The target is a tetratricopeptide repeat-containing protein from Lachnospiraceae.

Target sequence: MGLLLCNKDARHPFYYEKLDINIWSIQELSYVIYNYPVIIPEDFVDHKLTTWIRDELSMGILAAKLEQYLNVSDEIDQERLILLILRESNYYTQLEISRFQNEFKKLRNIDRHVFLNMLGDTYFHMGRYGKAIESYEESLFLNNDHMVQMKLAGTYVTVMQFRKAADLYEEVYVTTQAEEALHKLYLINKLEPTVKTIEKYIDVIDVETLAGWELEYNNAVTDAEHDERAKEIYDIYQKSHSAFREHAKIMVLKWKREYRAKL

Starting nanobody, numbered sequentially along the chain: QVQLVESGGGLVQAGGSLRLSCAASGFTSGPYLTTWYRQAPGKEREWVAAISRKRGKTHYADSVKGRFTISRDNAKNTVYLQMNSLKPEDTAVYYCNVYVLVGRGNFEQYWGQGTQVTVSA

In silico complex, binder last:
């Protein structure tokens, strides 16, 4: 049966930039589509992808079907193309694909600024902080939401851009009077003493509240000094994006073993 | 001179109770936050409880919630730690610690000498 031999590993991979991984089969492509719907680019299915499907996976019928829709002039229905890939991969059940379709449709129909906020959260959890910043900033441009401002500022803290973070936290405080913003400004000054934004506001903060923040900070420093696992994570995180690439490769290899075990 | 004097430690059977005291003196404005820490042999020092001076707001580590109660007597500048339902794992040197305002938004910590609590099986 030729069908059992149709799903070969590629000789040359498709580079999936969003996860910084190489994809070697239709099953791997389907896996990353299904499990990461938020990060799928709006123009994901293009002639580069269909050429790879044709030439490297020997799936000329699928490539031709996708290309028919790509040649329609003004509006390419990426949902239809993505669902076609999932259906032709024979990796997911009809029920699973229907659940994906519902989730994907929801993601495409929410307000753009809400989607960008979710995209920022996804990139942040993946450790792609540059992409998270871009997504949060675009979200804020469309809708100035103080909750998103707090997340953007926290991302700047994570990448040690303390002055940018302090500027954002101060804007949130001036606008909302939220004590949480002052707490963040206090912590920034503890981490980077040259950023003194909190000093403008010391007199509006109850002294017992400040003492409690000092206790929390001191306990957190003690816990971090004695947490060997946290140090290992910080070392990986502070290195180049290559550490993320290795993690994603481990995830794909784990999936390959799980897939083979199911056969 | 700033002084913290702990008292009330001792030997007690499991399930018993002890009351620790921390008497503070020599502070111009008094401490703003009083805490208890403990350190068992071979272990790191761990935070146990805290109480604020004016509002009396209390905080507890999860390991002691429901068994320990922190309280204060402002007239005596004394903070108490009532320890009930004691377990052998509560055996440690208990340290009183205070936060004193020394500048605009800046605190110094002062530590007592510690008091031994031993809980026998």
């Amino acid at each position: 049966m030729g069908l059992l031999l149709c799903n070969k590993d590629a000789r040359h991979p498709f580079y999936y930039e969003k996860l910084d991984i190489n994809i070697w089969s239709i099953q791997e492509l389907s896996y990353v589509i299904y499990n990461y719907p938020v990060i799928i680019p709006e123009d994901f299915v293009d002639h580069k992808l269909t050429t790879w499907i044709r030439d490297e996976l020997s799936m000329g019928i699928l490539a031709a079907k996708l290309e028919q829709y790509l040649n329609v002039s003004d509006e390419i229905d990426q949902e239809r193309l993505i669902l076609l890939i999932l259906r032709e991969s024979n990796y997911y059940t009809q029920l699973e694909i229907s659940r994906f379709q519902n989730e994907f449709k929801k993601l495409r129909n929410i307000d753009r600024h809400v989607f960008l906020n979710m995209l920022g959260d996804t990139y942040f959890h993946m450790g792609r902080y540059g992409k998270a910043i871009e997504s949060y900033e675009e979200s804020l441009f469309l809708n100035n939401d103080h909750m998103v401002q707090m997340k953007l500022a926290g991302t700047y803290v994570t990448v040690m851009q303390f002055r940018k973070a302090a500027d954002l936290y101060e804007e949130v405080y001036v606008t909302t009077q939220a004590e949480e913003a002052l707490h963040k400004l206090y912590l920034i000054n503890k981490l980077e003493p040259t950023v003194k934004t909190i000093e403008k506001y010391i007199d509006v903060i109850d002294v017992e509240t400040l003492a409690g923040w000092e206790l929390e900070y001191n306990n957190a420093v003690t816990d971090a000094e004695h947490d060997e696992r946290a140090k290992e994570i910080y070392d990986i995180y502070q290195k180049s994006h290559s550490a993320f690439r290795e993690h994603a490769k481990i995830m794909v290899l784990k999936w390959k073993r799980e897939y083979r075990a199911k056969l | 001179q700033v002084q913290l004097v702990e008292s009330g430690g001792g030997l007690v059977q499991a399930g018993g109770s002890l009351r620790l005291s921390c008497a503070a003196s020599g502070f111009t404005s008094g401490p703003y936050l009083t805490t208890w820490y403990r350190q068992a042999p071979g272990k790191e020092r761990e935070w146990v409880a805290a109480i604020s001076r004016k509002r009396g707001k209390t905080h507890y580590a999860d390991s002691v919630k429901g068994r320990f109660t922190i309280s204060r007597d402002n007239a005596k500048n004394t903070v108490y730690l009532q320890m009930n339902s004691l377990k052998p794992e509560d055996t440690a040197v208990y340290y009183c610690n205070v936060y004193v305002l020394v500048g605009r938004g800046n605190f110094e910590q002062y530590w007592g000498q510690g008091t031994q609590v031993t809980v026998s099986a």

All structures and mutation effects here come from computer prediction, not from measurement.

What happens with Y99->M, in the binder's CDR3 loop?

Prediction: The variant is expected to bind far worse. Y99 lies against target E214 and L215 and hydrogen bonds to N218. Methionine has neither the ring nor the hydroxyl, but this variant cannot be placed reliably on the target, so its contacts are unknown.

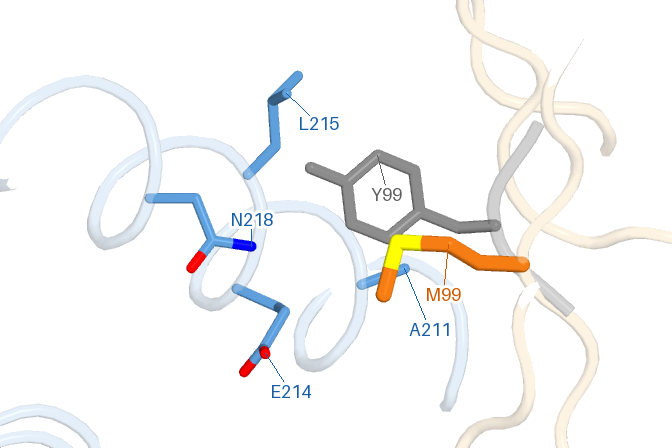
Y99->M, with the old side chain in gray, the new one in orange and target A211, E214, L215 and N218 in blue. Throughout, dashed lines are the polar contacts of just the one model drawn; a bond that most other predictions lack is treated as absent in the text.

How does the binder respond to R55->Y in CDR2?

Prediction: Modelled affinity is about the same, and R55 stays. Arginine forms salt bridges with target D206 and E208 and a hydrogen bond to T209. Tyrosine gives these up and keeps only the backbone hydrogen bond to E208, which suggests that the charge pairing adds little.

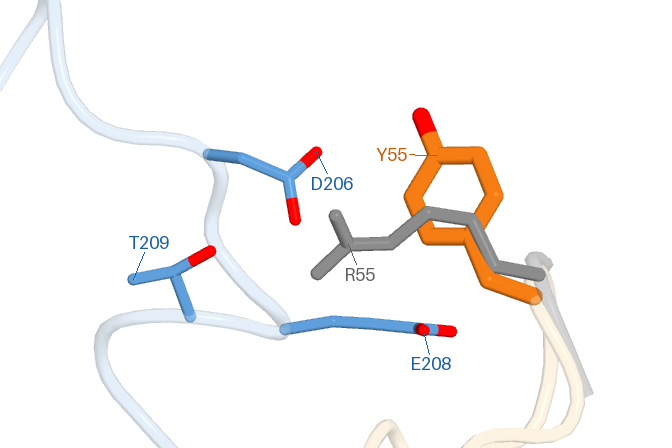
R55->Y beside target D206, E208 and T209.

What does G105->M do in the binder's CDR3?

Prediction: The modelled interface improves, and this variant becomes the baseline. Glycine only grazes target I202 and L210, whereas methionine settles against I198, E199 and I202. Its long, flexible side chain probably helps by covering hydrophobic helix surface that glycine cannot reach.

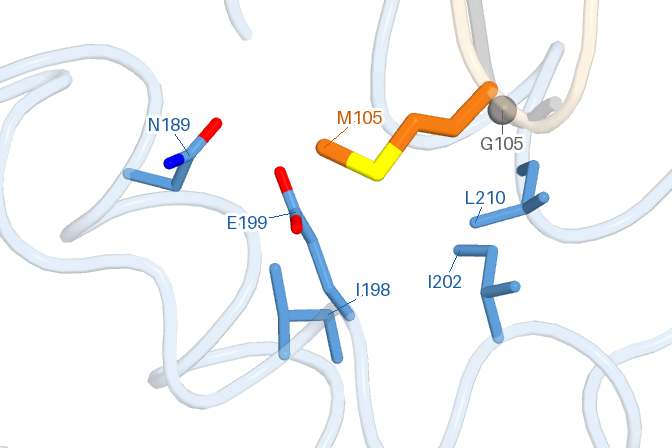
G105->M with target N189, I198, E199, I202 and L210.

With M105 in place, what comes of F107->W in the same loop?

Prediction: Expected affinity hardly moves, so F107 remains. Phenylalanine rests on target V207, L210, A211 and E214. Tryptophan loses V207 but hydrogen bonds to target Y186, which binder M105 now also touches. The gains and the loss may cancel.

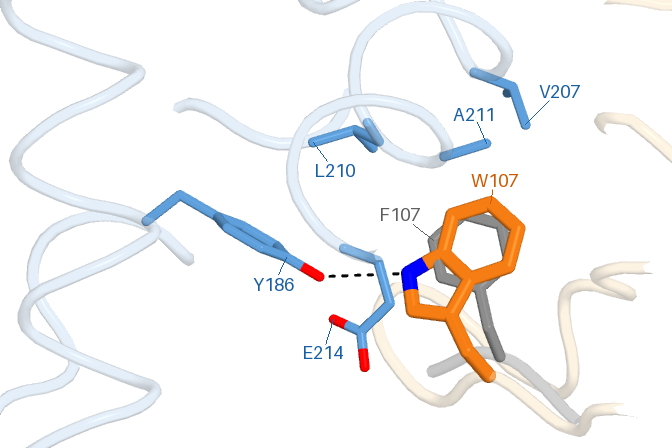
F107->W among target Y186, V207, L210, A211 and E214.

What about S52->T in the binder's CDR2?

Prediction: The variant is predicted to bind about as well as the baseline and is not adopted. Both residues touch target E208 and hydrogen bond to it. Threonine preserves the hydroxyl, and its extra methyl group finds no new partner.

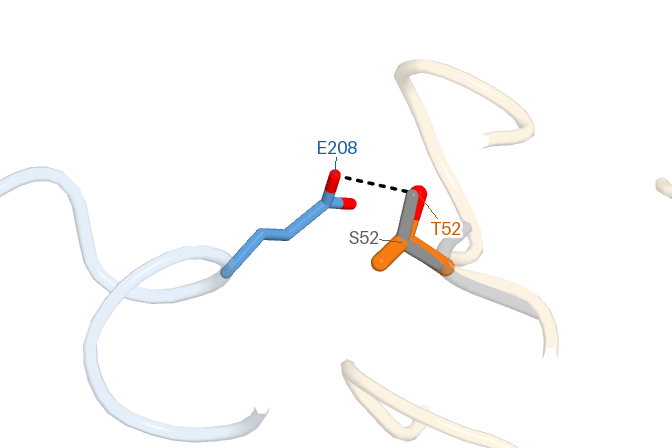
S52->T next to target E208.

How does T35->Y, in the binder's CDR1, fare?

Prediction: The modelled interface deteriorates sharply. The compact threonine sits against target L215, while the tyrosine variant has no dependable binding geometry. A plausible reading is that the large ring lacks room between the two proteins.

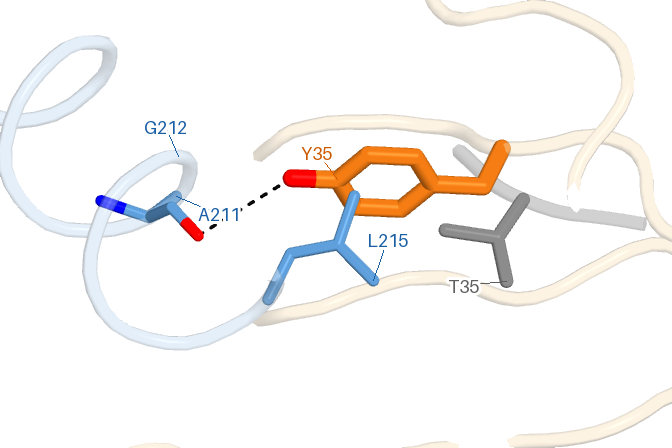
T35->Y near target A211, G212 and L215.

Back in the binder's CDR3, what is the effect of F107->Q?

Prediction: This mutation is expected to reduce affinity greatly. It removes the ring that covers target V207, L210, A211 and E214, and the resulting complex is too uncertain to assign new contacts. A polar amide is probably a poor match for this largely hydrophobic patch.

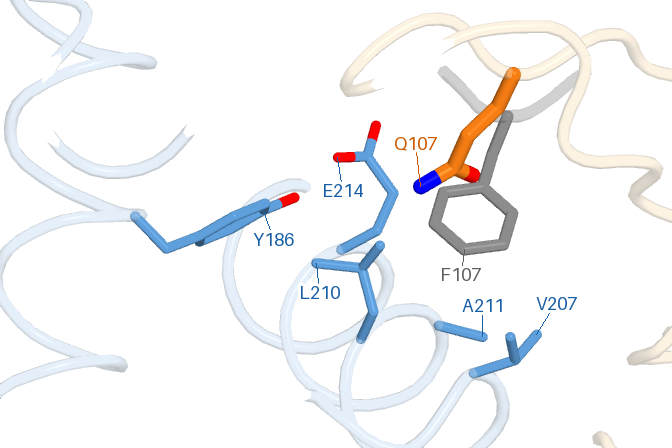
F107->Q with target Y186, V207, L210, A211 and E214.

What follows from R55->G in the binder's CDR2?

Prediction: The variant is predicted to bind worse. In the current baseline, R55 has a salt bridge to target D206 and a backbone hydrogen bond to E208, but glycine holds no consistent contact. Binder Y32 and S52 also stop resting against E208, although binder Y37 gains a hydrogen bond to target N219. Since tyrosine is tolerated here, a looser loop seems a likelier cause than the missing charge.

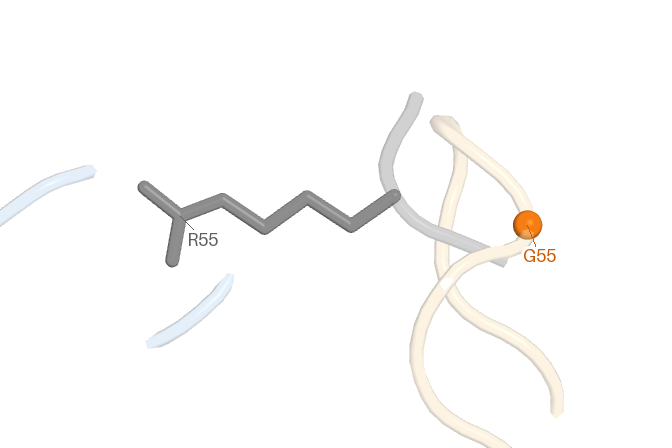
R55->G, with the old binder overlaid on the new pose and no target residue near enough to draw.

Where does A50->T, also in CDR2, leave the binder?

Prediction: The modelled interface is about as good as before, and A50 is retained. Threonine turns alanine's faint touch on target L215 into a full contact, and binder Y37 hydrogen bonds to target N219. However, binder T35 and W47 lose contact with L215, so packing seems merely to be redistributed.

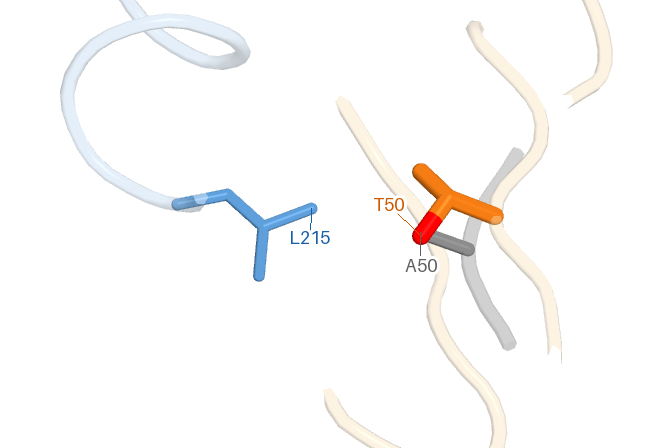
A50->T beside target L215.

What does Y32->V bring to the binder's CDR1?

Prediction: The mutation is expected to enhance affinity, and V32 joins M105 in the baseline. Valine keeps tyrosine's contacts with target V207 and E208 and adds A211, while binder Y37 picks up the hydrogen bond to target N219. That bond also appears in variants that do not improve, so the likelier explanation is a closer fit of the short, branched side chain against the helix.

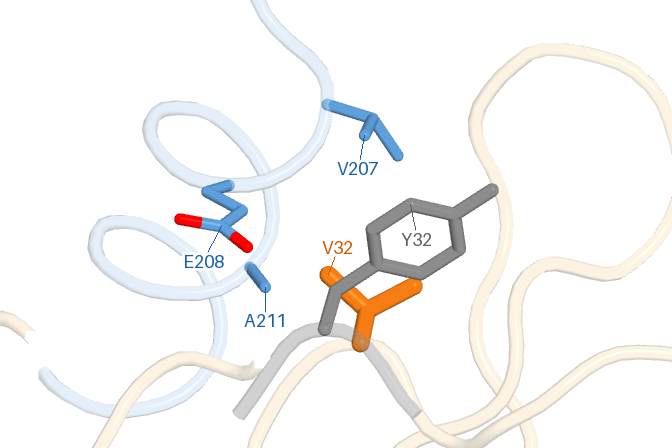
Y32->V with target V207, E208 and A211.

On this baseline, how does Y99->T in CDR3 play out?

Prediction: Modelled binding is much weaker. Threonine maintains none of tyrosine's contacts with target E214, L215 and N218, presumably because it is too short. Binder M105 gains target Y186, but binder V32, T35 and F107 lose touch with target E208, L215 and V207, respectively.

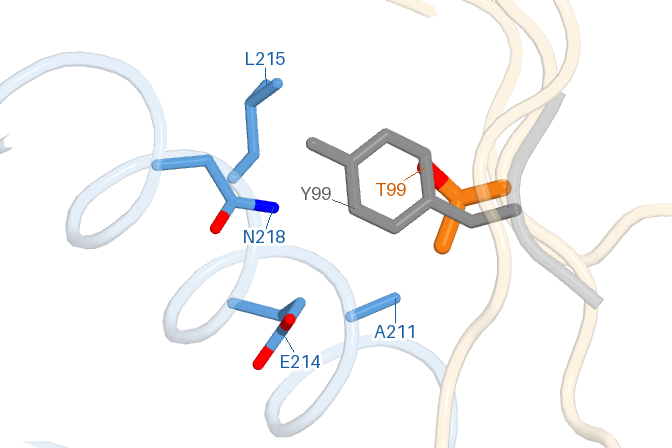
Y99->T near target A211, E214, L215 and N218.

And what of Y99->I at the same binder position?

Prediction: A large drop in affinity is expected. Isoleucine does meet target A211 and L215, but it misses E214 and cannot supply the hydrogen bond to N218. Other CDR3 contacts shift, and binder W47 parts from target L215 and N219. Together with methionine and threonine, this suggests that neither hydrophobicity nor a hydroxyl alone can replace tyrosine.

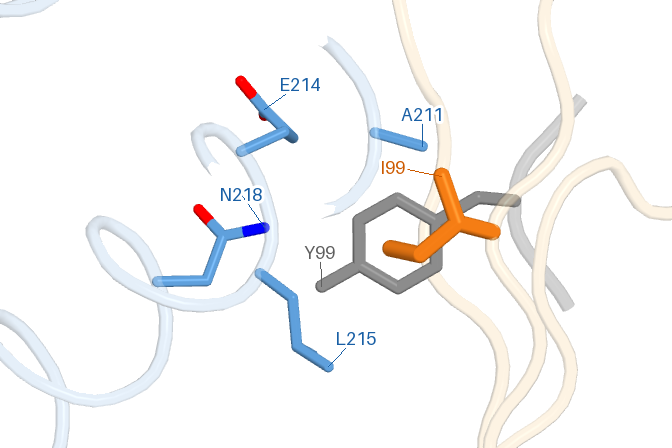
Y99->I alongside target A211, E214, L215 and N218.

What is the result of L33->I in the binder's CDR1?

Prediction: Predicted binding is essentially unchanged, so L33 stays. Leucine touches target A211 and L215, while isoleucine keeps only A211, and binder W47 also slips off L215. A hydrophobic residue of the same size appears adequate despite these losses.

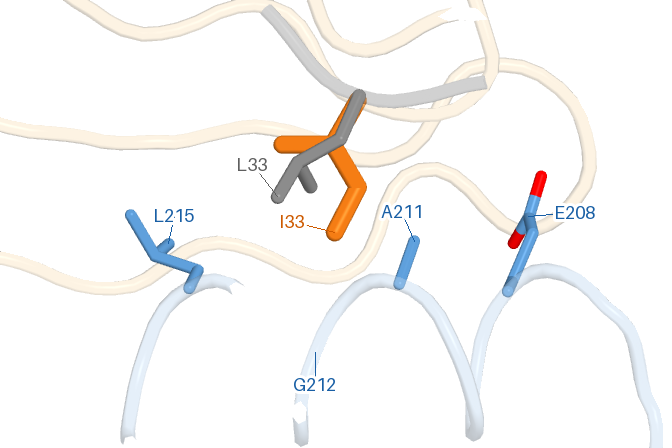
L33->I with target E208, A211, G212 and L215.

How does the binder take L33->R instead?

Prediction: The modelled interface deteriorates severely. Where leucine fits against target A211 and L215, arginine only skims them and G212. Binder T35 and W47 lose L215, and W47 loses target N219 too. A long, charged side chain probably cannot settle on this nonpolar surface and disturbs its neighbours.

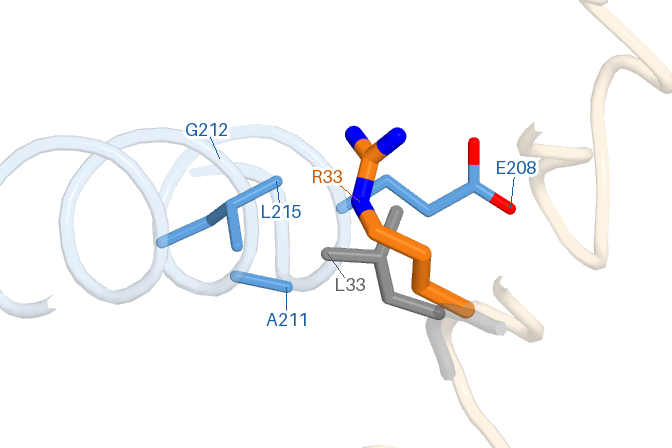
L33->R near target E208, A211, G212 and L215.

Returning to the binder's CDR2, what does R55->L do?

Prediction: Affinity is expected to hold roughly level, and the baseline keeps R55. Leucine forfeits the salt bridges to target D206 and E208 and the hydrogen bond to T209, but leans on E208 and retains the backbone hydrogen bond to it. That bond survives with tyrosine and leucine but not glycine, so it may matter more than the charge.

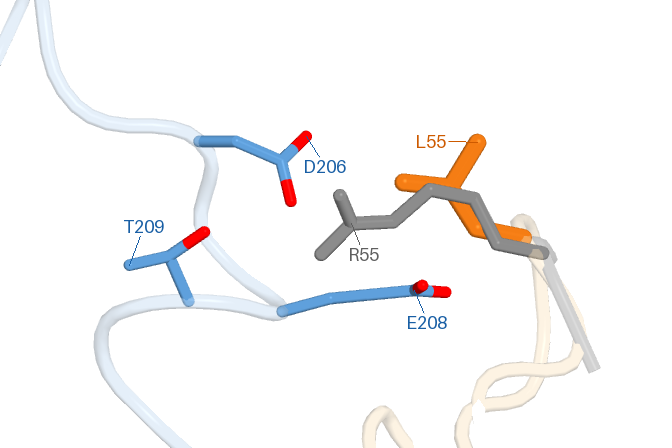
R55->L beside target D206, E208 and T209.

What happens with F107->Y in the binder's CDR3?

Prediction: This variant is predicted to bind far worse. Tyrosine keeps target L210, A211 and E214 and adds a hydrogen bond to the A211 backbone, but loses V207. Binder M105 gains target Y186, while binder V32 loses target V207 and E208 and binder Y37 loses its bond to target N219. Tryptophan also gives up V207 without harm, so the local contacts do not explain the drop. Accommodating the hydroxyl may shift the wider interface.

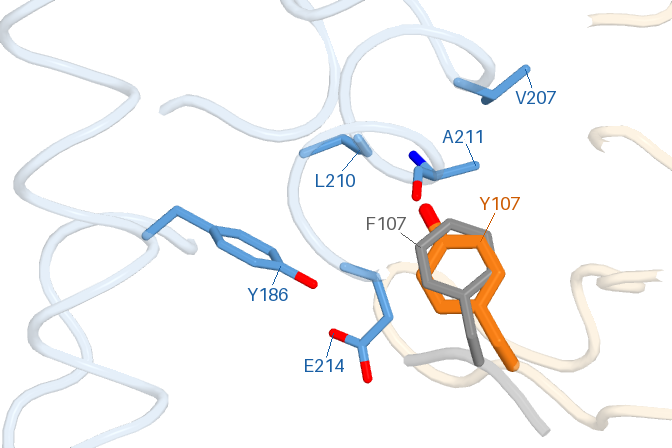
F107->Y among target Y186, V207, L210, A211 and E214.

The best design overall carries G105->M and Y32->V. It is predicted to bind far better than the starting nanobody, with moderate confidence in the modelled interface.

Final sequence: QVQLVESGGGLVQAGGSLRLSCAASGFTSGPVLTTWYRQAPGKEREWVAAISRKRGKTHYADSVKGRFTISRDNAKNTVYLQMNSLKPEDTAVYYCNVYVLVGRMNFEQYWGQGTQVTVSA

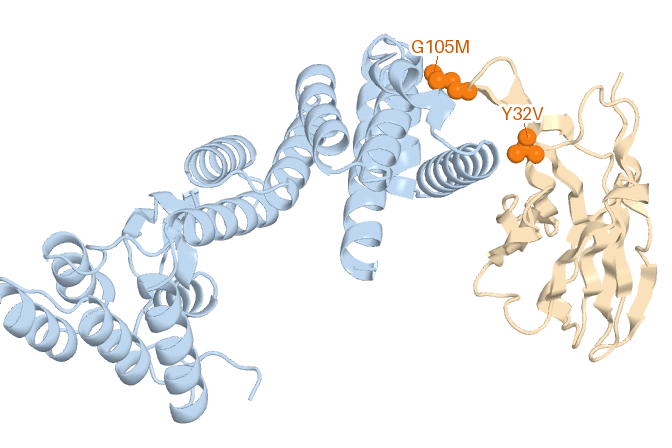
The final complex, with the target in pale blue, the binder in pale orange and the side chains from Y32->V and G105->M as orange spheres.

So what does this target want from a binder? The predictions favor well-fitted hydrophobic cover for its helices. In the binder's CDR1, that means compact side chains facing target V207, A211 and L215: valine at 32, leucine or isoleucine at 33, and threonine at 35. In CDR3, it means methionine at 105 to reach target I198 and I202, phenylalanine or tryptophan at 107, and tyrosine at 99 to combine packing with a hydrogen bond to target N218.

Around target E208, the favored designs keep hydrogen bonds from the binder's CDR2 backbone and from serine or threonine at 52, while position 55 accepts arginine, tyrosine or leucine. The predictions argue against glycine at binder position 55, arginine at 33, a bulky ring at 35, glutamine or tyrosine at 107, and methionine, threonine or isoleucine in place of Y99.